Ranking nanobody variants against a Nif11 domain-containing protein

The surface this nanobody covers on its target, a Nif11 domain-containing protein, is almost entirely helical. It combines aromatic and aliphatic side chains with a basic stretch of lysine and arginine, and includes a pair of histidines near the C-terminus. All structures and outcomes here are computed predictions, and none has been tested at the bench.

Target sequence: MKTSISIEQYLQKVARFSASDYGKMIRDQFKDIEGSSELAMLVAPSDEELEQLKKAVAIMTPAEKQNAADLTDEQIQKIAADAQIDPAILAIFINGYILHCKHAS

Starting nanobody: EVQLVESGGGVVQPGGSLRLSCAASGSSFSYDLMYWYRQAAGIERELIATINIVGAAFYVDSVKGRFTISRDNSENTMYLQMNSLRAEDTGLYYCAAYYFQNDEDYEYWGQGTLVTVSS

Predicted starting complex, target first:
């Protein structure tokens, strides 16, 4: 899938939003829906979740970054293992990236 | 130049419905967030609903179940369907949009559309 932003730019968007007062307010509103909510992580990951995502993106190869919207579940599992992070966090983040690219174009 | 223009406000009886629109022009990109605020006389402006680029929507408790936010990214337009309106819903309704790219934040506001709920 050709994309308008890179996975690195998307991570920057998510990190900026999560750190803002507005993002914190939105995350607090998710608490009524949460329970380790995928929806909350899609919009405003926690600081811990962001640290894991930064590790994963940092170790992705240029080819994986260029084709991040087309990564298979097996590739996501391998990247998460190599980065020593929770693969569910990475999988949700990659899904968020795919959705962003589909709706942003 | 980016402009947000609200429409659809008016006078309605309690229990009635209105559909607000917010048309965004002057940009070639989809906004990361679009949201509605309202302001009643003598009260600070309050966030009532927000929707992200993928259509995930969030509401404050006072409007949950009565209001529905939606967006059409191809038209850069956001909507607010307001049902079961109450007198306390009277106020000026503003749309807003947020966009972040390349280390820069952009926030845009409309001028508001008036909603009056009275018998």
């Amino acid at each position: 899938m050709k994309t308008s932003i890179s996975i690195e730019q998307y991570l920057q968007k998510v990190a900026r939003f999560s750190a803002s007062d507005y993002g914190k307010m939105i995350r607090d509103q998710f608490k009524d829906i949460e329970g380790s909510s995928e929806l909350a992580m899609l919009v405003a990951p926690s600081d811990e979740e962001l640290e894991q995502l930064k590790k994963a993106v940092a170790i992705m190869t240029p080819a994986e970054k260029q084709n991040a919207a087309d990564l298979t579940d097996e590739q996501i599992q391998k990247i998460a293992a190599d980065a020593q992070i929770d693969p569910a966090i990475l999988a949700i983040f990659i899904n968020g990236y795919i959705l962003h690219c589909k709706h942003a174009s | 130049e980016v402009q947000l223009v609200e429409s659809g406000g008016g006078v309605v009886q309690p229990g009635g419905s209105l559909r607000l629109s917010c048309a965004a022009s002057g940009s070639s990109f989809s906004y990361d967030l679009m949201y509605w605020y309202r302001q009643a006389a003598g009260i600070e402006r309050e966030l009532i609903a927000t929707i992200n680029i993928v259509g995930a929507a969030f509401y404050v408790d006072s409007v949950k179940g009565r209001f529905t936010i939606s967006r059409d990214n191809s038209e850069n337009t956001m909507y607010l369907q307001m049902n079961s309106l109450r007198a306390e819903d009277t106020g000026l309704y503003y749309c807003a949009a947020y966009y972040f790219q390349n280390d820069e934040d952009y926030e845009y506001w409309g001028q508001g559309t008036l909603v009056t709920v009275s018998s």

Numbering runs sequentially along each chain, without an antibody scheme. Initially, the binder's CDR1 loop meets target Lys13, Phe17 and Tyr22. CDR2 covers target Ile26, Phe30, Val43 and the C-terminal helix, while CDR3 reaches target Gln12, Lys13 and Arg16. Every substitution is in the binder, and each mutant is compared with the parent sequence, meaning the best design so far.

What's the binding verdict on p.Ser30Met/p.Tyr99Glu? Ser30 in CDR1 only grazes target His103 and Ala104, and Tyr99 in CDR3 brushes target Lys13.

Prediction: Unfavorable, with much weaker binding. No reliable pose emerges, so contacts cannot explain the loss or assign it to either substitution.

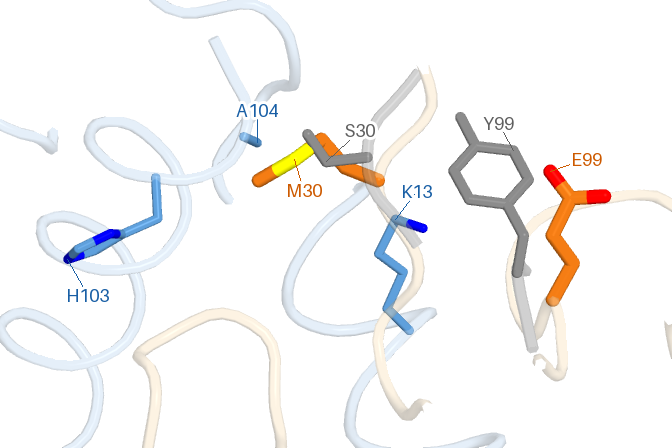
The p.Ser30Met/p.Tyr99Glu mutant overlaid on the parent pose, with old side chains gray, new ones orange, and target Lys13, His103 and Ala104 blue. Each close-up shows one of several predicted models, with close polar atoms joined by dashes; only those that persist from model to model count as bonds in the text.

Is p.Ala56Ile expected to strengthen or weaken binding? Ala56 in CDR2 scarcely reaches target Leu39.

Prediction: It strengthens binding greatly, and this mutant becomes the parent sequence. Ile56 rests against target Leu39 and Val43, probably filling hydrophobic space that a methyl group leaves open. Elsewhere, binder Asp32 gains contact with target Phe17, while binder Asp103 loses its hydrogen bond to target Gln12.

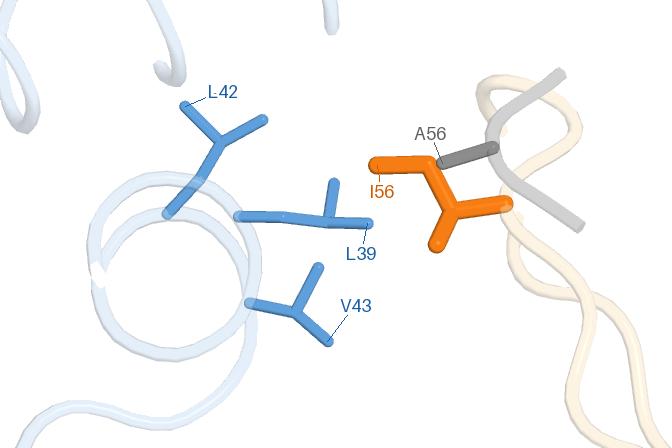
The p.Ala56Ile substitution beside target Leu39, Leu42 and Val43.

Does p.Leu33Tyr/p.Val54Ala raise binding? Leu33 in CDR1 touches target Tyr22, and Val54 in CDR2 meets target Leu99 and His103.

Prediction: It doesn't; it lowers it. Tyr33 instead contacts target Phe17 and Val43, hydrogen bonding to the latter's backbone, while binder Ile56 loses touch with that valine. Ala54 keeps the same partners. The larger ring may disturb nearby packing, or alanine may cover its site less fully.

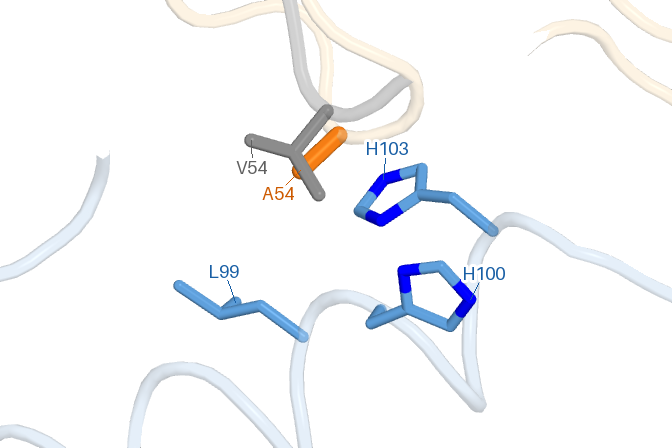
The p.Val54Ala substitution beside target Leu99, His100 and His103.

What's the verdict on p.Leu33Val/p.Phe58Arg? Leu33 leans on target Tyr22, and Phe58 in CDR2 lies against target Ile26 and Gln29.

Prediction: Unfavorable, with far weaker binding and no dependable pose. Shortening one hydrophobic side chain and putting a charge on uncharged surface could each contribute.

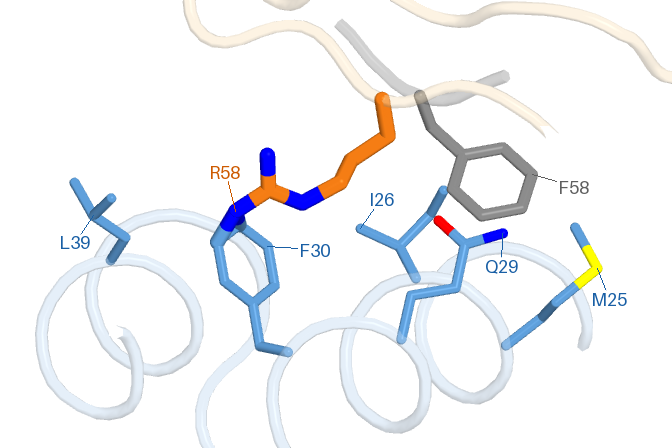
The p.Phe58Arg substitution near target Met25, Ile26, Gln29 and Phe30.

Should p.Ile53Phe strengthen or weaken binding? Ile53 in CDR2 nestles against target His100, His103 and Ala104.

Prediction: It weakens binding sharply, leaving the nanobody's placement uncertain. Both residues are hydrophobic, so the likely problem is fitting a broad, rigid ring against this helix.

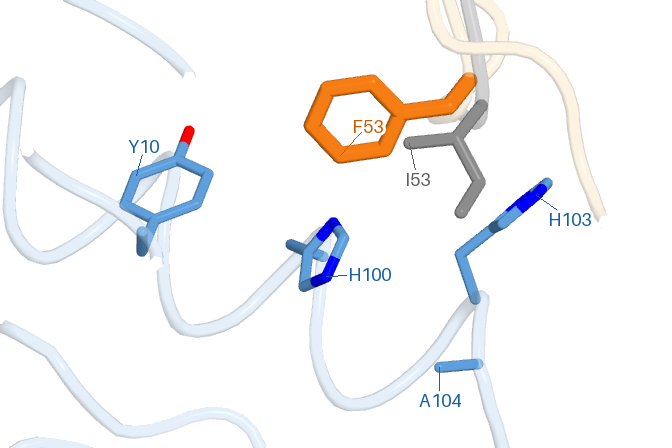
The p.Ile53Phe substitution near target Tyr10, His100, His103 and Ala104.

Does p.Asp32Arg improve binding? Asp32 in CDR1 forms a salt bridge with target Lys13 and also touches target Phe17.

Prediction: No, binding falls steeply, and no convincing pose remains. Reversing the charge probably turns attraction to the lysine into repulsion, while adding bulk.

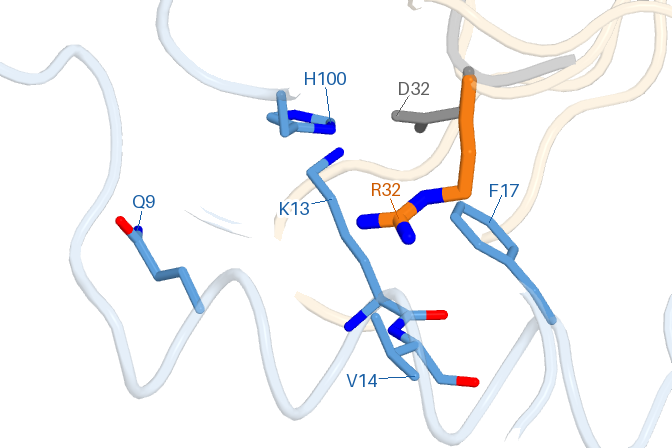
The p.Asp32Arg mutant overlaid on the parent pose near target Gln9, Lys13 and Phe17.

What's the verdict on p.Ile56Val/p.Asp105Pro? Ile56 contacts target Leu39 and Val43, and Asp105 in CDR3 makes a salt bridge with target Arg16.

Prediction: Unfavorable, with much weaker binding and an unresolved pose. Valine offers less hydrophobic surface, while proline removes the charge and constrains the backbone. Either could be responsible.

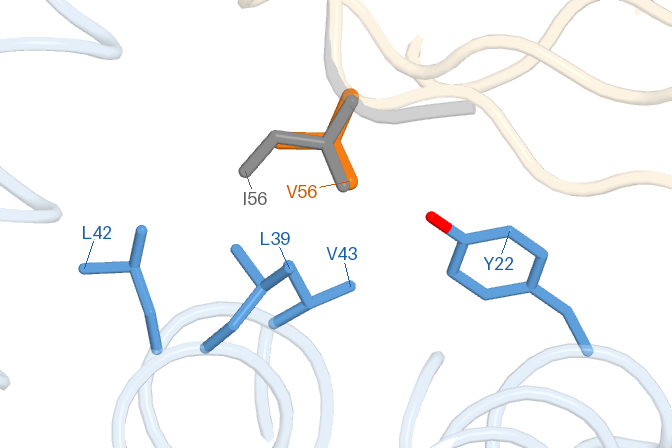
The p.Ile56Val substitution overlaid on the parent pose near target Tyr22, Leu39 and Val43.

Is p.Asp103Ser predicted to strengthen or weaken binding? Asp103 in CDR3 makes only glancing contact with target Gln12.

Prediction: It weakens binding greatly. Ser103 gains a hydrogen bond to that glutamine, but binder Asp32 and Tyr98 lose contact with target Phe17, and binder Thr50 with target Tyr22. The local contacts don't explain the drop, though removing negative charge near the target's basic stretch may matter.

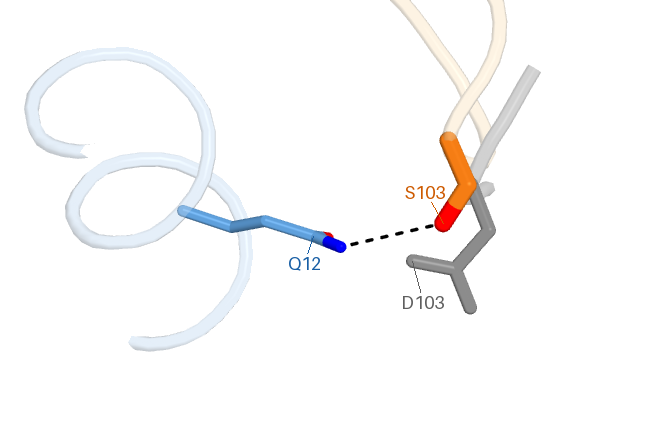
The p.Asp103Ser substitution beside target Gln12.

Does p.Ser30Val/p.Tyr31Phe raise binding? Ser30 skims target His103 and Ala104, while its CDR1 neighbor Tyr31 has no consistent target contact.

Prediction: It does, and both substitutions join the parent sequence. Val30 settles against target Ala104, and Phe31 still has no steady partner. A compact nonpolar side chain meeting alanine's methyl group is a plausible benefit, although neither substitution is tested alone.

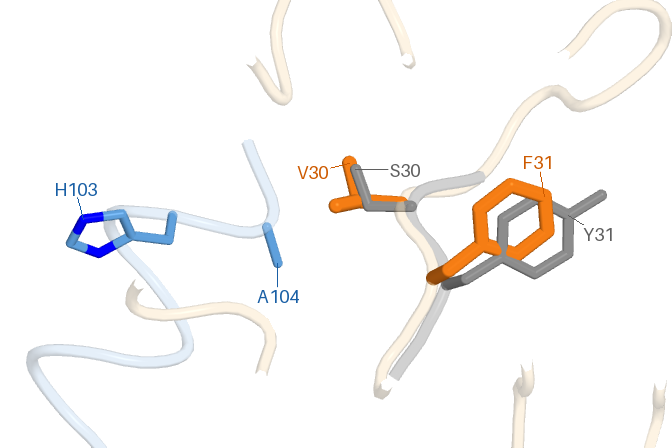
The p.Ser30Val/p.Tyr31Phe substitutions near target His103 and Ala104.

What's the verdict on p.Val30Asn/p.Ile53Val? Both original residues touch target Ala104, and Ile53 also meets target His100 and His103.

Prediction: Unfavorable, with weaker binding. Asn30 trades its packing for a hydrogen bond to the backbone of target Ser105, and Val53 no longer reaches target His103. The new bond apparently fails to repay the lost nonpolar contact.

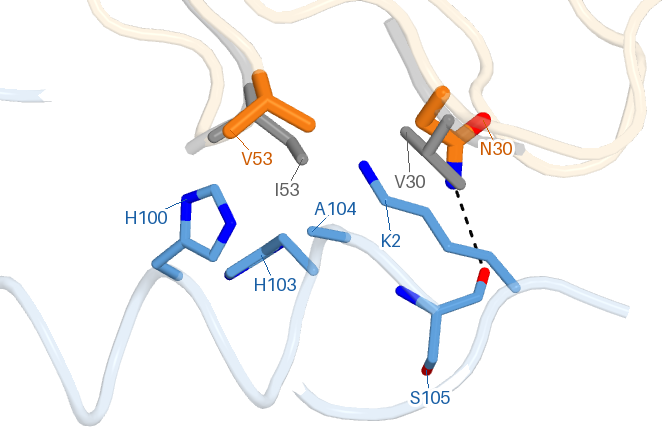
The p.Val30Asn/p.Ile53Val substitutions near target His100, His103, Ala104 and Ser105.

Should p.Tyr35Trp/p.Ile53Leu strengthen or weaken binding? Tyr35 in CDR1 lies against target Tyr22, and Ile53 against target His100, His103 and Ala104.

Prediction: It weakens binding severely. Both replacements keep those partners, so their own contacts offer no explanation. However, binder Asp32 and Tyr98 lose target Phe17, and binder Tyr59 loses its backbone hydrogen bond to target Gln29, suggesting that the new shapes unsettle the wider interface.

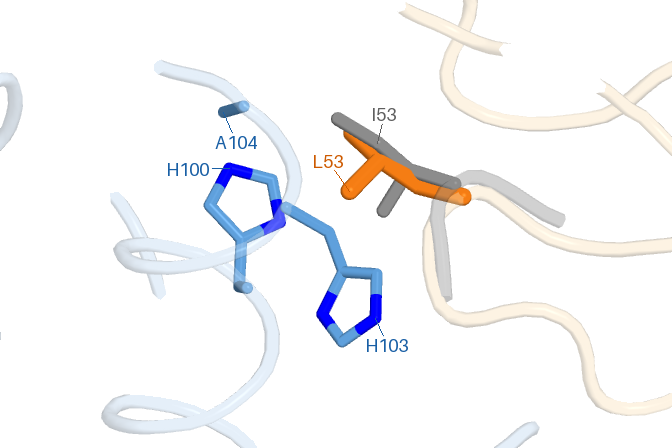
The p.Ile53Leu substitution beside target His100, His103 and Ala104.

Does p.Asp32Thr/p.Ile56Leu increase binding? Asp32 pairs with target Lys13 and touches target Phe17, while Ile56 covers target Leu39 and Val43.

Prediction: No, it lowers it greatly, with no trustworthy pose. Threonine cannot form the salt bridge, and leucine branches differently from isoleucine, so both charge and fit may suffer.

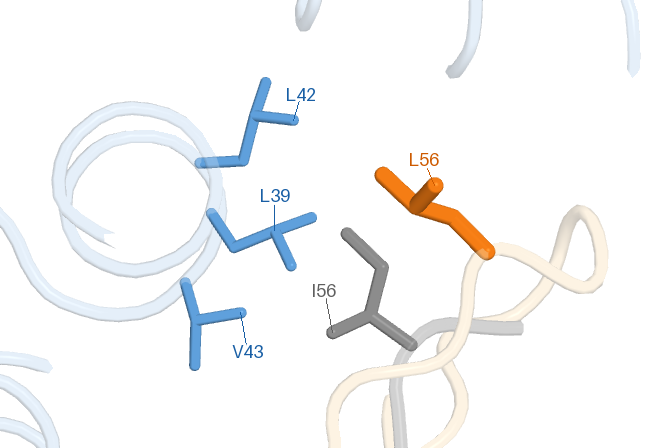
The p.Ile56Leu substitution beside target Leu39, Leu42 and Val43.

What's the verdict on p.Phe58Leu/p.Phe100Gln? Phe58 now contacts target Ile26, Phe30 and Val43. Phe100 in CDR3 lies across target Gln12, Lys13 and Arg16, with a backbone hydrogen bond to the lysine.

Prediction: Unfavorable, with far weaker binding and no settled pose. Lysine and arginine have long carbon stems that can support a ring, so losing Phe100 may be costly, but its effect cannot be separated from that of Leu58.

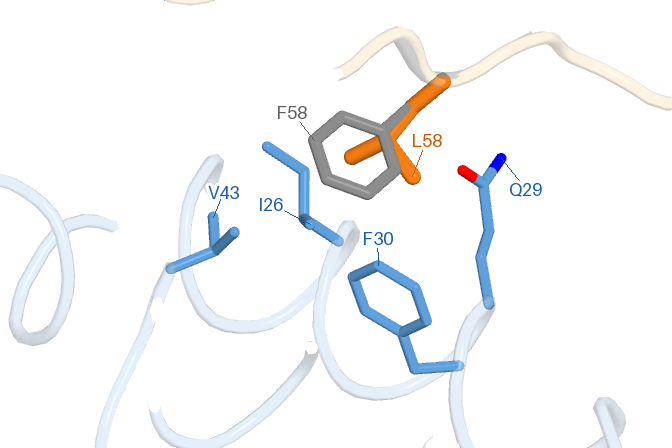
The p.Phe58Leu substitution overlaid on the parent pose near target Ile26, Gln29, Phe30 and Val43.

Is p.Ser28Thr/p.Phe58Ala expected to strengthen or weaken binding? Ser28 in CDR1 has no regular target partner, and Phe58 rests on target Ile26, Phe30 and Val43.

Prediction: It strengthens binding, and this mutant becomes the parent sequence. Ala58 meets target Met25, Ile26 and Gln29, while Thr28 remains without a steady contact. Binder Asn52 gains packing and a hydrogen bond with target Tyr22, and framework Leu47 reaches target Asp21, though framework Asn73 loses its bond to the backbone of target His103. Removing the ring may let CDR2 sit closer, but Thr28 could also contribute.

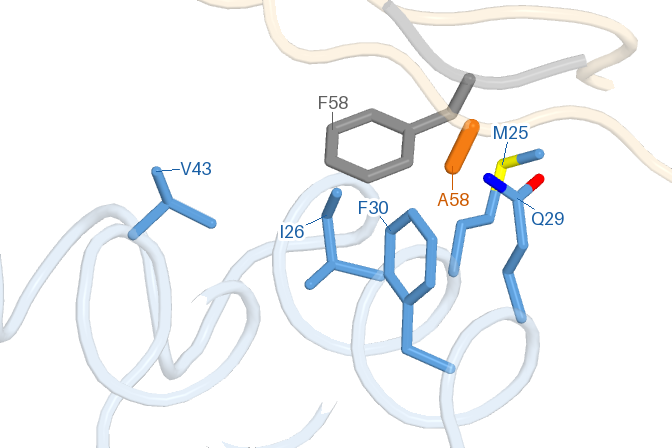
The p.Phe58Ala substitution near target Met25, Ile26, Gln29, Phe30 and Val43.

Does p.Tyr98Asp raise binding? Tyr98 in CDR3 sits against target Phe17.

Prediction: It doesn't; binding drops sharply. Asp98 finds no lasting contact, the pose shifts, and binder Phe100 loses target Gln12. A short, charged side chain is probably a poor replacement for a ring beside phenylalanine.

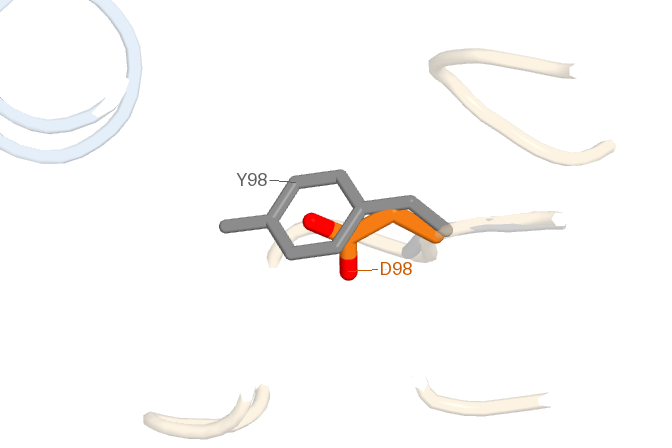
The p.Tyr98Asp site with the parent overlaid on the new pose and no target residue close enough to draw.

What's the verdict on p.Asp32Tyr/p.Tyr35Ser? Asp32 engages target Lys13 and Phe17, and Tyr35 touches target Tyr22.

Prediction: Unfavorable, with much weaker binding and no reliable placement. The pair removes both a salt-bridging charge and an aromatic contact, and either loss could account for the result.

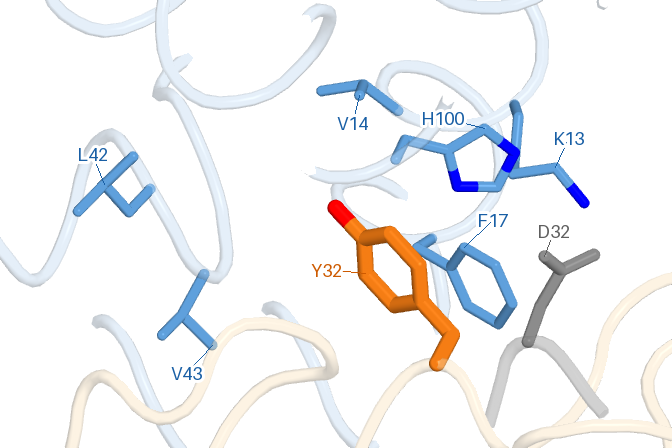
The p.Asp32Tyr substitution near target Lys13, Val14 and Phe17.

Should p.Thr50Trp/p.Val54Asp strengthen or weaken binding? Thr50 in CDR2 fits against target Tyr22 and Met25, and Val54 against target Leu99 and His103.

Prediction: It weakens binding greatly, and the pose is uncertain. Tryptophan may crowd a space suited to threonine, while aspartate would bring a water-loving charge up against leucine.

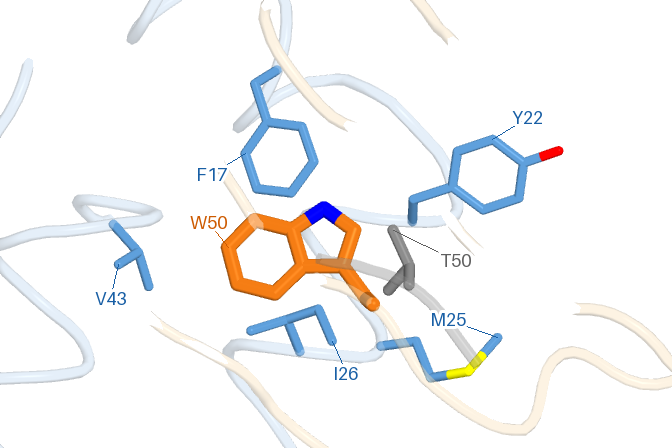
The p.Thr50Trp substitution near target Phe17, Tyr22, Met25 and Ile26.

Does p.Leu33Tyr/p.Asn52Ser improve binding? Leu33 touches target Phe17 and Tyr22, and Asn52 in CDR2 hydrogen bonds to that tyrosine and rests against it.

Prediction: No, it lowers it steeply, and the nanobody adopts a different pose. Tyr33 again contacts target Phe17 and Val43, bonding to the valine's backbone, while Ser52 merely brushes target Leu42. Both positions give up target Tyr22, which may explain the decline.

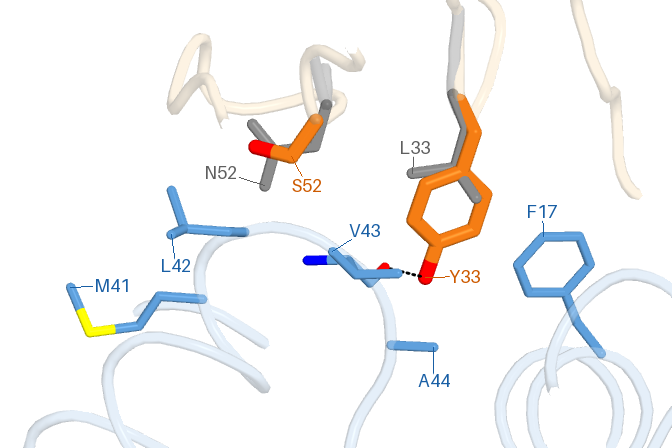
The p.Leu33Tyr/p.Asn52Ser site with the parent overlaid on the new pose, near target Phe17, Leu42 and Val43.

The best design overall carries p.Ser28Thr/p.Ser30Val/p.Tyr31Phe/p.Ala56Ile/p.Phe58Ala. It ranks far above the start in predicted binding, and its interface is modelled with confidence.

Final nanobody: EVQLVESGGGVVQPGGSLRLSCAASGSTFVFDLMYWYRQAAGIERELIATINIVGIAAYVDSVKGRFTISRDNSENTMYLQMNSLRAEDTGLYYCAAYYFQNDEDYEYWGQGTLVTVSS

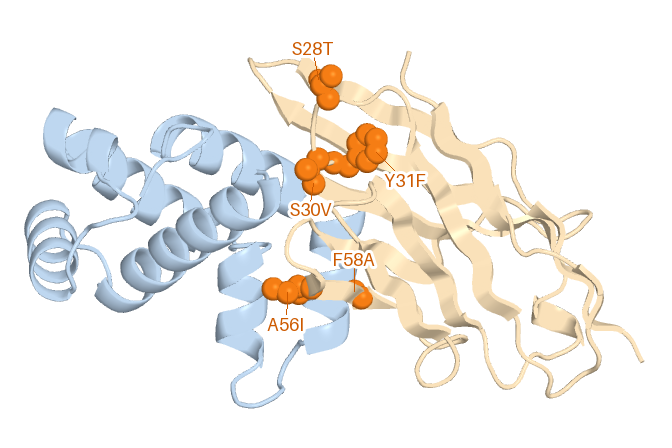
The final complex, with the target pale blue, the binder pale orange and side chains that differ from the start as orange spheres.

Against this target, the predictions favor hydrophobic side chains of the appropriate size. The clearest cases are binder Ile56 on target Leu39 and Val43, and binder Ile53 on target His100, His103 and Ala104. Binder Val30 and Ala58 also appear suitable, though each arrives with a second substitution. Target Phe17 is best served by keeping the ring of binder Tyr98, and the favored design surrounds target Tyr22 with binder Leu33, Tyr35, Thr50 and Asn52.

Along the basic stretch, the predictions favor acids: binder Asp32 for target Lys13, binder Asp105 for target Arg16, and binder Asp103 nearby, alongside the ring of binder Phe100. Support for Asp105 and Phe100 comes only from contacts and paired substitutions. The models argue against removing those acids, placing a ring at binder position 53 and, less directly, using tyrosine at position 33 or trading snug nonpolar contact for a charge or a lone hydrogen bond.